# Designing a nanobody against an ArsR-type protein

The target was a bacterial HTH arsR-type domain-containing protein.

Target sequence: MSPRKCVNLESSESTPVPDRSQDDAELARLAWAIAHPARVRILRLLLAQEACVCGDLVSQLDLAQSTVSQHLKILKESGLVVGEIDGVKTCYGVNPAALRRLRVLIAEF

Starting nanobody, numbered sequentially rather than by an antibody scheme: EVQLVESGGGLVQPGGSLRLSCAASGFFFFISPMSWVRQAPGKGLEWVATIGARGLSIYYVDSVKGRFTISRDNAKKSLYLQMNSLRAEDTAVYYCARLSADGKNPRTPEGISHRGQGTLVTVSS

Modelled complex:
């Protein structure tokens, strides 16, 4: 038996919801950054490597270089990906602390 | 600025153990493969061990296999070398080395982008 119940939010029958506004914003930013199949694939490719990745990423994605660059910018701005200049190239990797943070924030649901 | 600071060297008897540490700063350690290299008195630089950025790929020169263990702690930005069953031929200055991202020769000087000042290990009775 699974009756549906609606909660009237104008009624104060439950405990107050804790203020999680900063965590909610952080979760929204991280989740938004991965909300594209290409960006999920980029994260998987970077995580498969035991070094930062220059150049090879574009060849594995079947996407235009400008499209890959746009996705990398989004991931970098979220903190999920970092980039370093090594000589004349930028090399990329995943920030594991940011991935852990995303897991923690989701697990709180 | 990239900095690599080695510690833990010293004088030890044959058969003894030492643990070397390297504190890294000025770069994203967690995306960087790292090596230990060493230089015995009057000799060239010798590659000892390499560990991948995530710690999943580990390689050693044959002369240290089974005796040395490379490890890393990415949260602490630290690289380690546990050295057991030490022999006189292990006497050297040991360097923590950051590998070049575009190099495919981690066992050569061209494959090293940065290294520290080194820590001296002396194995002598």
């Amino acid at each position: 038996m699974s009756p549906r119940k609606c909660v009237n939010l104008e009624s104060s029958e439950s405990t107050p919801v804790p203020d999680r506004s900063q965590d909610d914003a952080e979760l929204a930013r991280l989740a938004w950054a991965i909300a594209h199949p290409a960006r999920v694939r980029i994260l998987r490719l970077l995580l498969a490597q035991e070094a930062c990745v220059c150049g090879d990423l574009v060849s594995q994605l079947d996407l235009a270089q400008s499209t890959v660059s746009q996705h990398l910018k989004i991931l970098k701005e979220s903190g999920l990906v970092v980039g370093e200049i090594d000589g004349v190239k930028t090399c990329y990797g995943v920030n594991p602390a940011a991935l852990r943070r995303l897991r923690v924030l989701i697990a709180e649901f | 600025e990239v900095q690599l600071v080695e510690s833990g060297g010293g004088l030890v008897q044959p058969g003894g153990s030492l643990r070397l540490s390297c504190a890294a700063s000025g770069f994203f350690f967690f995306i960087s493969p790292m090596s230990w290299v060493r230089q015995a008195p009057g000799k060239g630089l010798e590659w000892v061990a390499t560990i991948g950025a995530r710690g999943l790929s580990i390689y050693y020169v044959d002369s240290v296999k089974g005796r040395f263990t490379i490890s890393r702690d990415n949260a602490k930005k630290s690289l380690y070398l546990q050295m057991n069953s030490l022999r006189a031929e292990d006497t050297a200055v040991y360097y923590c080395a950051r590998l070049s991202a575009d190099g495919k020769n981690p066992r050569t000087p061209e494959g090293i982008s940065h290294r520290g000042q080194g820590t001296l290990v002396t194995v002598s009775s």

Every structure and outcome you will meet here came from a computer prediction, and none was measured at the bench.

## Design 1

We begin with Phe28→His + Ser57→Thr, which left computed binding about where it was. In the binder's CDR1, Phe28 had rested against target Val82 and Glu84, with a backbone hydrogen bond to Glu84. Histidine kept all of that and added a side-chain hydrogen bond to the same glutamate. In CDR2, threonine met target Glu50 just as serine had. The extra bond brought no net gain, so the starting nanobody remained the template, meaning the best design so far.

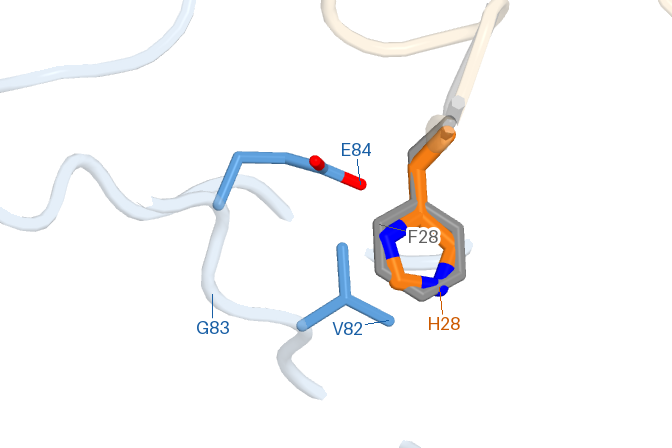
Phe28→His beside target Val82, Gly83 and Glu84, with the old side chain gray, the new one orange and target residues blue. Each close-up shows one of several predicted models, with close polar atoms joined by dashes; the discussion ignores those that don't recur across predictions.

## Design 2

With Phe28→His + Ser100→Lys, the modelled interaction was essentially unchanged. Histidine again preserved the contacts with target Val82 and Glu84, this time without the extra hydrogen bond. In CDR3, Ser100 had only grazed target Asp86, and lysine found no lasting partner. Notice that placing a positive charge near an acid did not guarantee a salt bridge. Neither edit was kept.

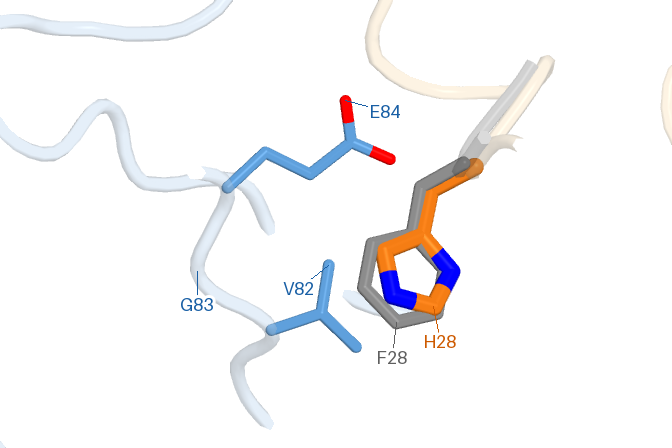
Phe28→His with target Val82, Gly83 and Glu84.

## Design 3

Next came Phe30→Met + Ile31→His + Ser57→Asn, and computed binding went down sharply. In the template, Phe30 lay against target Val82, Val94, Asn95 and Pro96. Binder Ile31 nestled among target Cys52, Val82, Glu84 and Gly93, pairing its backbone with that of Cys52, while binder Ser57 held target Glu50. The variant could not be placed reliably. A polar histidine may have suited the isoleucine's largely nonpolar site poorly, but the three edits could not be separated.

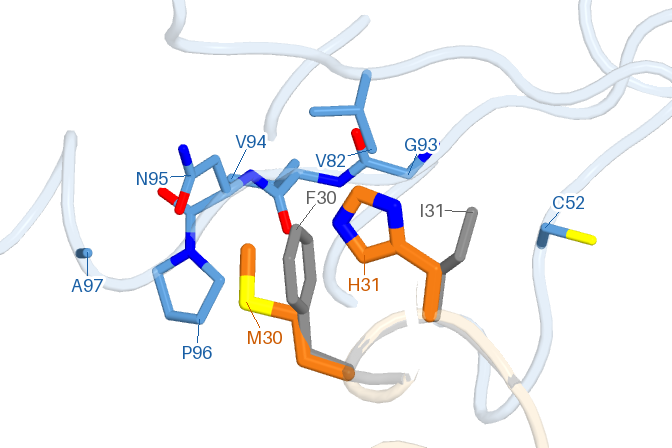
Ile31→His + Phe30→Met laid onto the template's pose, near target Cys52, Val82 and Gly93 through Ala97.

## Design 4

Arg98→Tyr + Ser100→Asn made the modelled interaction weaker. In CDR3, Arg98 had formed a salt bridge with target Glu84, whereas Ser100 hardly reached target Asp86. The new arrangement was uncertain, but neutral tyrosine cannot supply that charge pairing, so its loss was a reasonable suspect. The template stood.

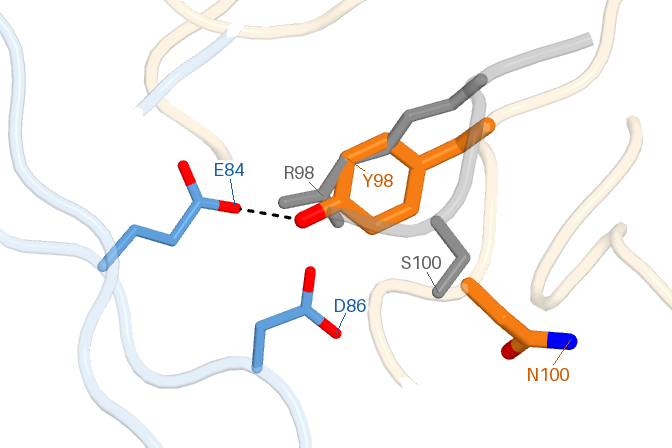
Arg98→Tyr + Ser100→Asn near target Glu84 and Asp86.

## Design 5

After Phe30→Trp + Arg54→Tyr, computed binding fell a long way. Phe30 had occupied the patch around target Val82 and Pro96, and Arg54, in CDR2, had leaned on target Leu47 and hydrogen-bonded to its backbone. No dependable pose emerged. Tryptophan may have been too bulky, or tyrosine a poor substitute for arginine's flexible hydrogen-bonding arm, or both.

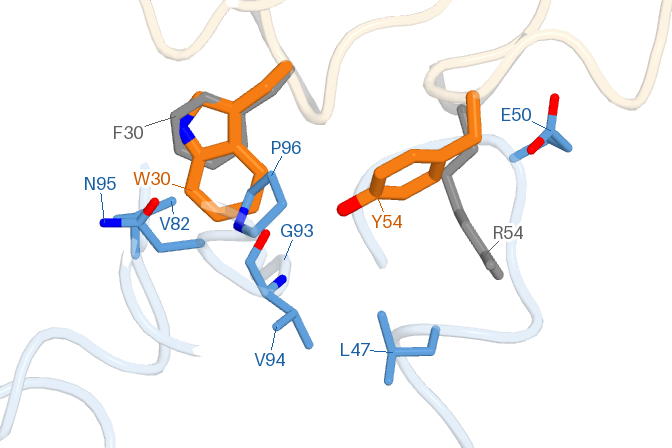
Arg54→Tyr + Phe30→Trp superimposed on the template's pose, with target Leu47, Glu50, Val82 and Gly93 through Pro96.

## Design 6

Phe28→Tyr + Leu56→Arg made no appreciable difference to the modelled interaction. Tyrosine reproduced phenylalanine's contacts with target Val82 and Glu84. In CDR2, arginine kept leucine's packing and backbone hydrogen bond with target Glu50, while elsewhere binder Ala101 lost touch with target Cys91. Why might such different side chains serve at position 56? Probably because the hydrogen bond came from the main chain. The edits were not carried forward.

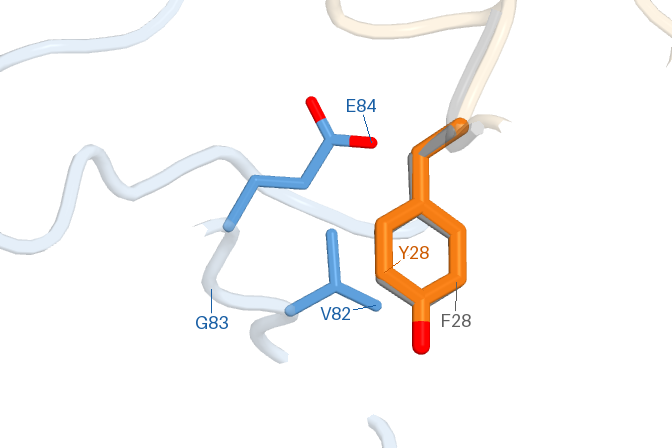
Phe28→Tyr alongside target Val82, Gly83 and Glu84.

## Design 7

Ser57→Ala + Arg98→Val sent computed binding down. The old residues had engaged target Glu50 and Glu84, respectively, and the new contacts were too uncertain to read. As in Design 4, removing the arginine that paired with Glu84 accompanied a decline. That suggested a role for it, although losing the serine's hydroxyl could also have mattered.

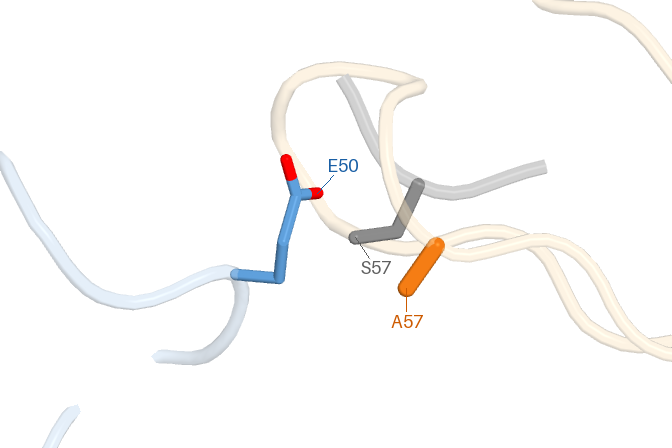
Ser57→Ala beside target Glu50.

## Design 8

Now consider Ser32→Trp + Ser100→Arg: the modelled interaction got much stronger. In CDR1, little Ser32 had scarcely reached target Glu84. Tryptophan spread across target Cys52, Glu84 and Asp86 and hydrogen-bonded to Glu84, offering both a broad ring and an NH donor. Nearby, binder Ala101 shifted its packing from target Asp86 and Cys91 to Cys52, and binder Ile31 let go of Glu84.

Arg100, like the serine before it, only brushed target Asp86. Tryptophan was therefore the likelier contributor, though it was never tried alone. Both edits entered the template.

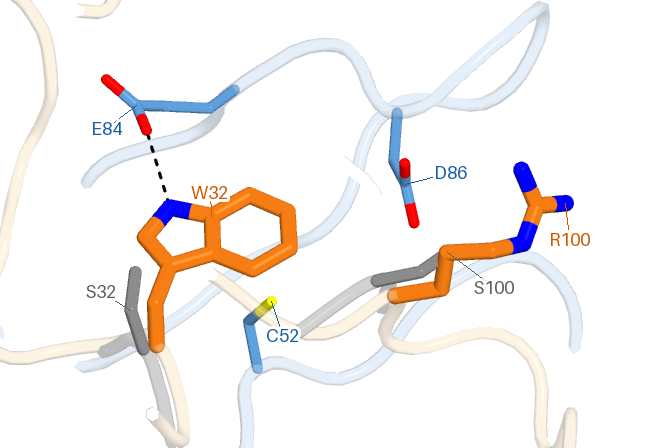
Ser32→Trp + Ser100→Arg with target Cys52, Glu84 and Asp86.

## Design 9

On this template, Gly55→Ser + Arg98→Lys lowered computed binding. In CDR2, serine retained glycine's backbone hydrogen bond to target Glu50. Lysine, however, lost arginine's salt bridge with target Glu84 and made no persistent contact. Positive charge alone seemed insufficient, perhaps because arginine's longer reach and forked tip mattered, though a cost from replacing glycine remained possible.

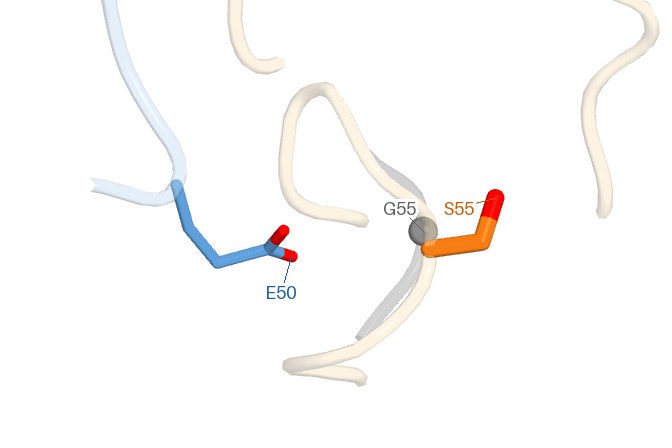
Gly55→Ser next to target Glu50.

## Design 10

With Trp32→Asn + Leu56→Asn + Ala101→Leu, the modelled interaction became far weaker. Trp32 had covered target Cys52, Glu84 and Asp86, Leu56 had met target Glu50, and Ala101 had sat against Cys52 with a backbone hydrogen bond to Asp86. The prediction settled on no trustworthy arrangement. Plausibly, asparagine was too small to replace the indole ring, and leucine too large for the alanine's place in CDR3.

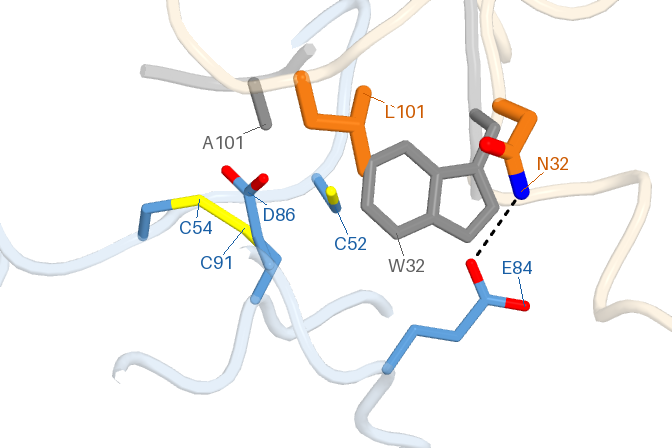
Ala101→Leu + Trp32→Asn among target Cys52, Cys54, Glu84, Asp86 and Cys91.

## Design 11

Phe30→Tyr + Pro33→Met came next, and computed binding went up. Tyrosine kept the ring's contacts with target Val82, Asn95 and Pro96. Further along CDR1, proline had touched target Ala51, whereas methionine lay against target Glu50. Binder Ala101 also regained target Cys91. The longer, more flexible methionine may have fitted this surface better, but either edit could have contributed. This design became the template.

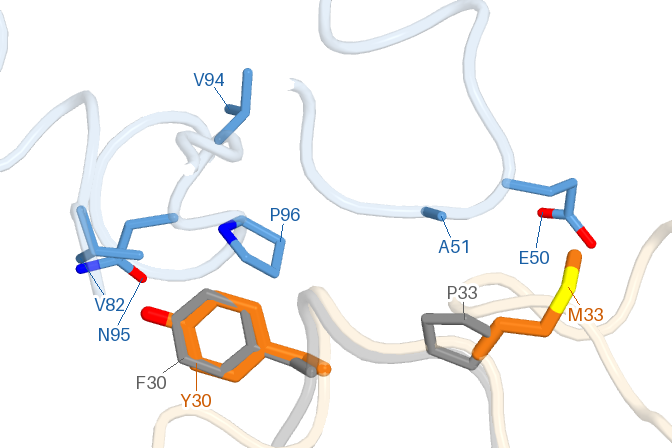
Phe30→Tyr + Pro33→Met with target Glu50, Ala51, Val82 and Val94 through Pro96.

## Design 12

Phe28→Gln + Tyr30→Phe + Ile31→Met weakened the modelled interaction greatly. Yet glutamine kept the contacts with target Val82 and Glu84, and phenylalanine added target Val94. Methionine preserved isoleucine's contacts, including the backbone pairing with target Cys52, and also reached target Tyr92. Elsewhere, binder Ala101 lost Cys52, while the gains included a salt bridge from binder Arg98 to target Asp86. The contacts did not explain so large a drop, although isoleucine's branched shape may have mattered.

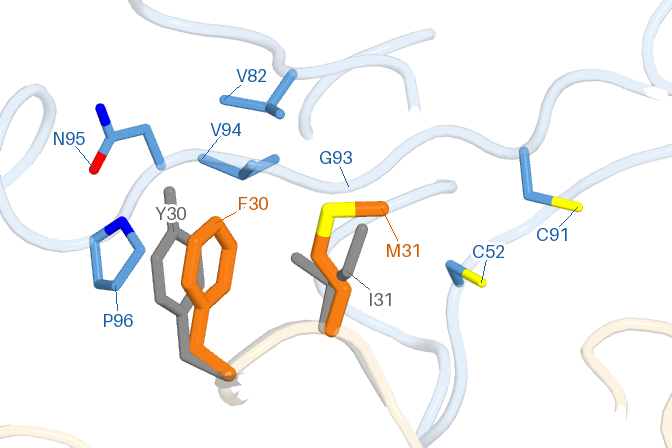
Ile31→Met + Tyr30→Phe near target Cys52, Val82, Cys91 and Gly93 through Pro96.

## Design 13

Following Phe27→Gly + Ile31→Asp, computed binding dropped steeply. In CDR1, Phe27 had made only glancing contact with target Glu84, but Ile31 had been tucked against target Cys52, Val82 and Gly93. With no reliable structure for the variant, we can only infer that a carboxylate was costly in that nonpolar spot. Glycine might also have loosened the loop.

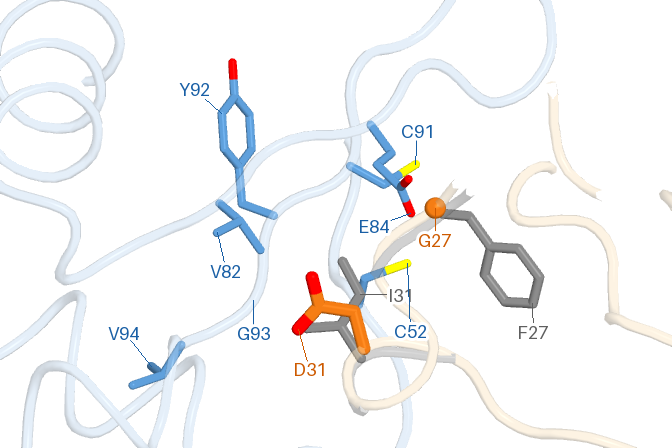
Ile31→Asp + Phe27→Gly laid onto the template's pose, with target Cys52, Val82, Glu84 and Cys91 through Val94.

## Design 14

For Phe28→Leu + Ser113→Thr, computed binding held roughly level. Leucine maintained the contacts with target Val82 and Glu84, suggesting that position 28 did not require a ring. In CDR3, threonine stayed as marginal to target Asp86 as serine had been. Binder Asp102 gained hydrogen bonds to the target backbone at Cys52, Cys54 and Gly55, while binder Trp32 lost its packing against Glu84. These shifts brought no net benefit, and the template stayed.

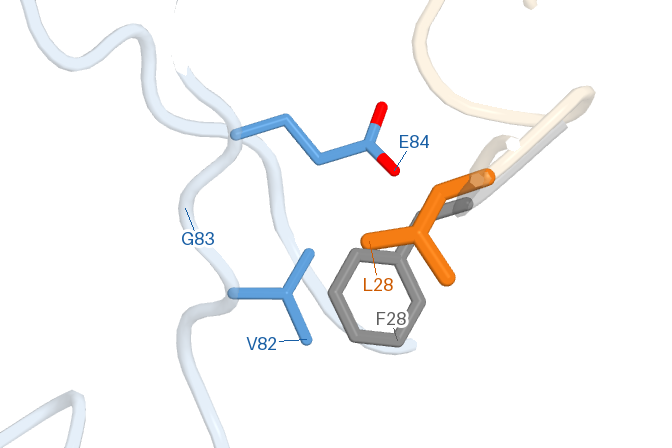
Phe28→Leu beside target Val82, Gly83 and Glu84.

## Design 15

Ile31→Glu + Gly52→His + Ala53→His left the modelled interaction much weaker. In the template's CDR2, Gly52 had skimmed target Glu50, and Ala53 had bonded to it backbone to backbone. The variant's placement was unresolved. Once again an acid had replaced the isoleucine facing target Cys52, Val82 and Gly93, which was probably unfavorable, and two histidines may also have crowded the turn around Glu50.

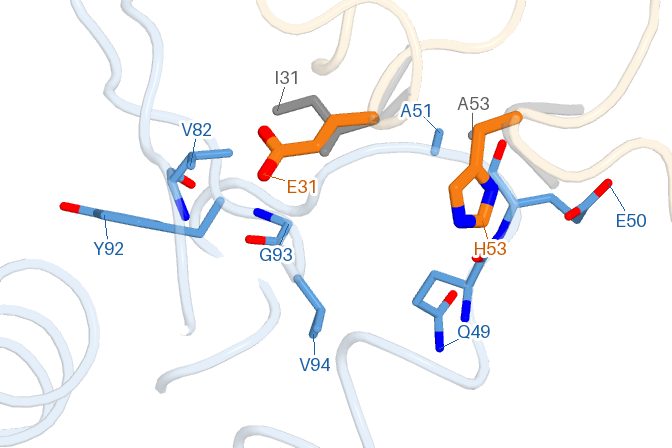
Ile31→Glu + Ala53→His overlaid on the template's pose, near target Gln49 through Ala51, Val82 and Tyr92 through Val94.

## Design 16

With Phe28→Tyr + Asp102→Glu + Thr108→Ser, the modelled interaction got stronger. In CDR3, Asp102 had barely reached target Lys89. Glutamate, one carbon longer, formed a salt bridge with it and packed against both Lys89 and target Cys54, despite approaching the like charge of target Asp56.

Tyr28 kept the existing contacts with target Val82 and Glu84, and binder position 108 had no regular partner before or after. That made glutamate the most plausible contributor, without isolating it. All three edits passed into the template.

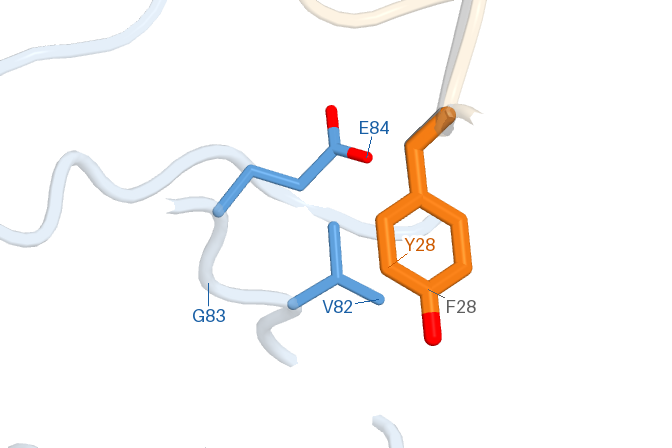
Phe28→Tyr with target Val82, Gly83 and Glu84.

## Design 17

Trp32→His + Ala53→Pro drove computed binding far down. Histidine only grazed target Cys52 and Glu84, giving up tryptophan's broad packing and its hydrogen bond. Proline touched target Glu50 and Ala51 but lost alanine's backbone pairing with Glu50, as you might expect of a residue without an amide hydrogen. Binder Arg54 and Leu56 lost their backbone bonds to Glu50 too, and new bonds to it from binder Ser57 and Tyr59 evidently did not compensate. Either edit could have been costly.

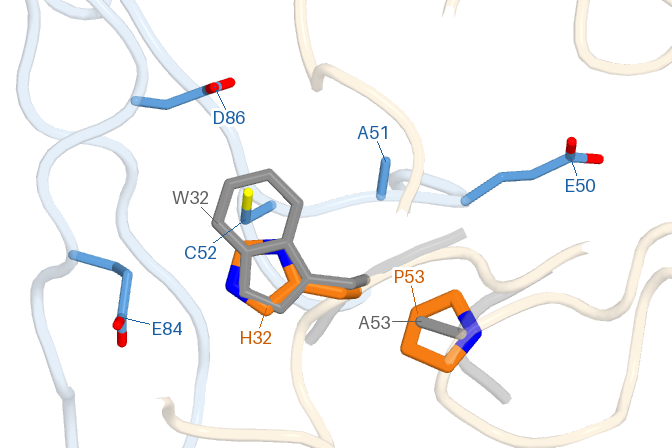
Trp32→His + Ala53→Pro among target Glu50, Ala51, Cys52, Glu84 and Asp86.

## Design 18

Then came Phe27→Ile + Trp32→Met, and the modelled interaction weakened. Isoleucine settled against target Glu84, which phenylalanine had hardly touched. Methionine still covered target Cys52 and Glu84, but lacked tryptophan's hydrogen bond to Glu84 and its contact with target Asp86. Binder Tyr28 and Arg98 picked up target Gly83 and the backbone of target Ile85, respectively. One reading was that a flexible nonpolar chain did only part of the indole's job.

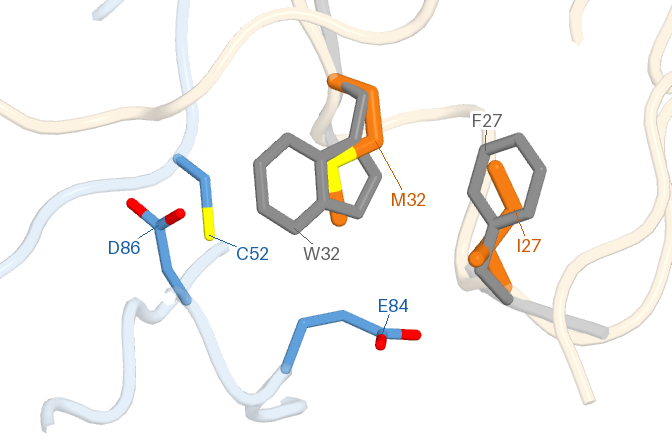
Trp32→Met + Phe27→Ile near target Cys52, Glu84 and Asp86.

## Design 19

After Arg54→Tyr + Ala101→Asn, computed binding went down substantially. Tyrosine lay against target Leu47 and Glu50 but lost arginine's hydrogen bond to the Leu47 backbone. Asparagine kept alanine's contacts, adding a hydrogen bond to the backbone of target Cys52 and packing against target Cys54, while binder Glu102 stopped packing against target Lys89. Tyr54 had also appeared in Design 5's large decline, which cast suspicion on it, though extra bulk at 101 may have disturbed CDR3.

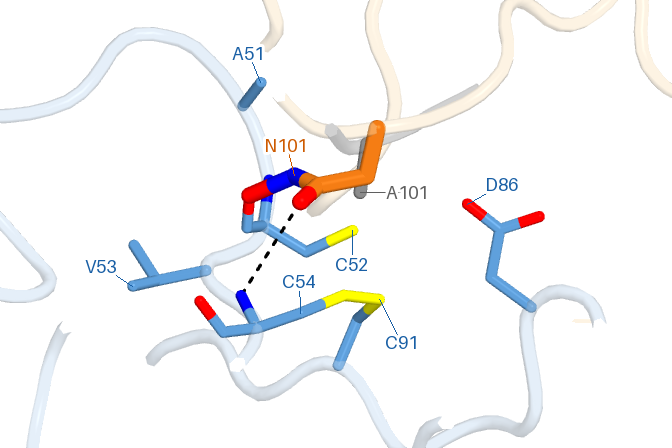
Ala101→Asn with target Ala51 through Cys54, Asp86 and Cys91.

## What this target wants from a binder

The best overall was Design 16, with computed binding far above that of the start and a confidently predicted interface. It carried Phe28→Tyr + Phe30→Tyr + Ser32→Trp + Pro33→Met + Ser100→Arg + Asp102→Glu + Thr108→Ser.

Final sequence: EVQLVESGGGLVQPGGSLRLSCAASGFYFYIWMMSWVRQAPGKGLEWVATIGARGLSIYYVDSVKGRFTISRDNAKKSLYLQMNSLRAEDTAVYYCARLRAEGKNPRSPEGISHRGQGTLVTVSS

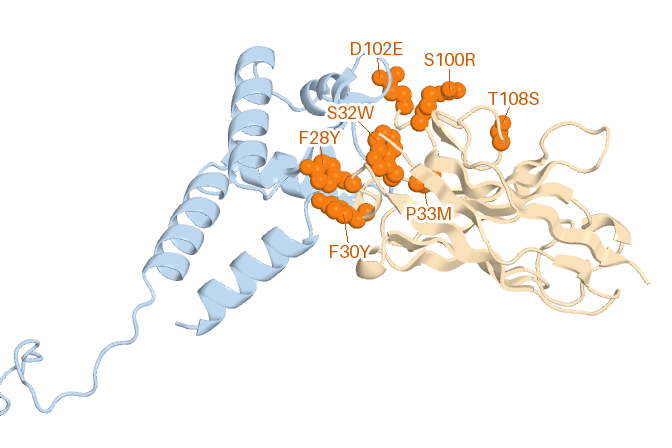
The whole final complex, with the target pale blue, the binder pale orange and side chains that differ from the start as orange spheres.

So what should you take away? Because edits always came in groups, the lessons for individual positions are inferences. In CDR1, the predictions favored isoleucine at 31 against target Cys52, Val82 and Gly93, and tryptophan at 32, combining broad packing with a hydrogen bond to target Glu84. They favored tyrosine at 30, by target Val82 and Pro96, together with methionine at 33, by target Glu50. Binder position 28 was more forgiving, accepting phenylalanine, tyrosine, histidine or leucine.

In CDR2, they favored a turn whose backbone gripped target Glu50, with small residues at binder positions 52 and 53 and arginine at 54 reaching the backbone of target Leu47. In CDR3, they favored a small alanine at 101 and a glutamate at 102 long enough to meet target Lys89. Binder Arg98 also seemed worth keeping: every design that replaced it lost computed binding, although its salt bridge was not among the final contacts.

The predictions argued against acids, histidine or methionine at binder position 31, smaller substitutes for tryptophan at 32, proline or histidine at 53, tyrosine at 54 and added bulk at 101. They favored preserving the nonpolar fit and the backbone hydrogen bonds, then extending side chains that fell just short of a suitable partner.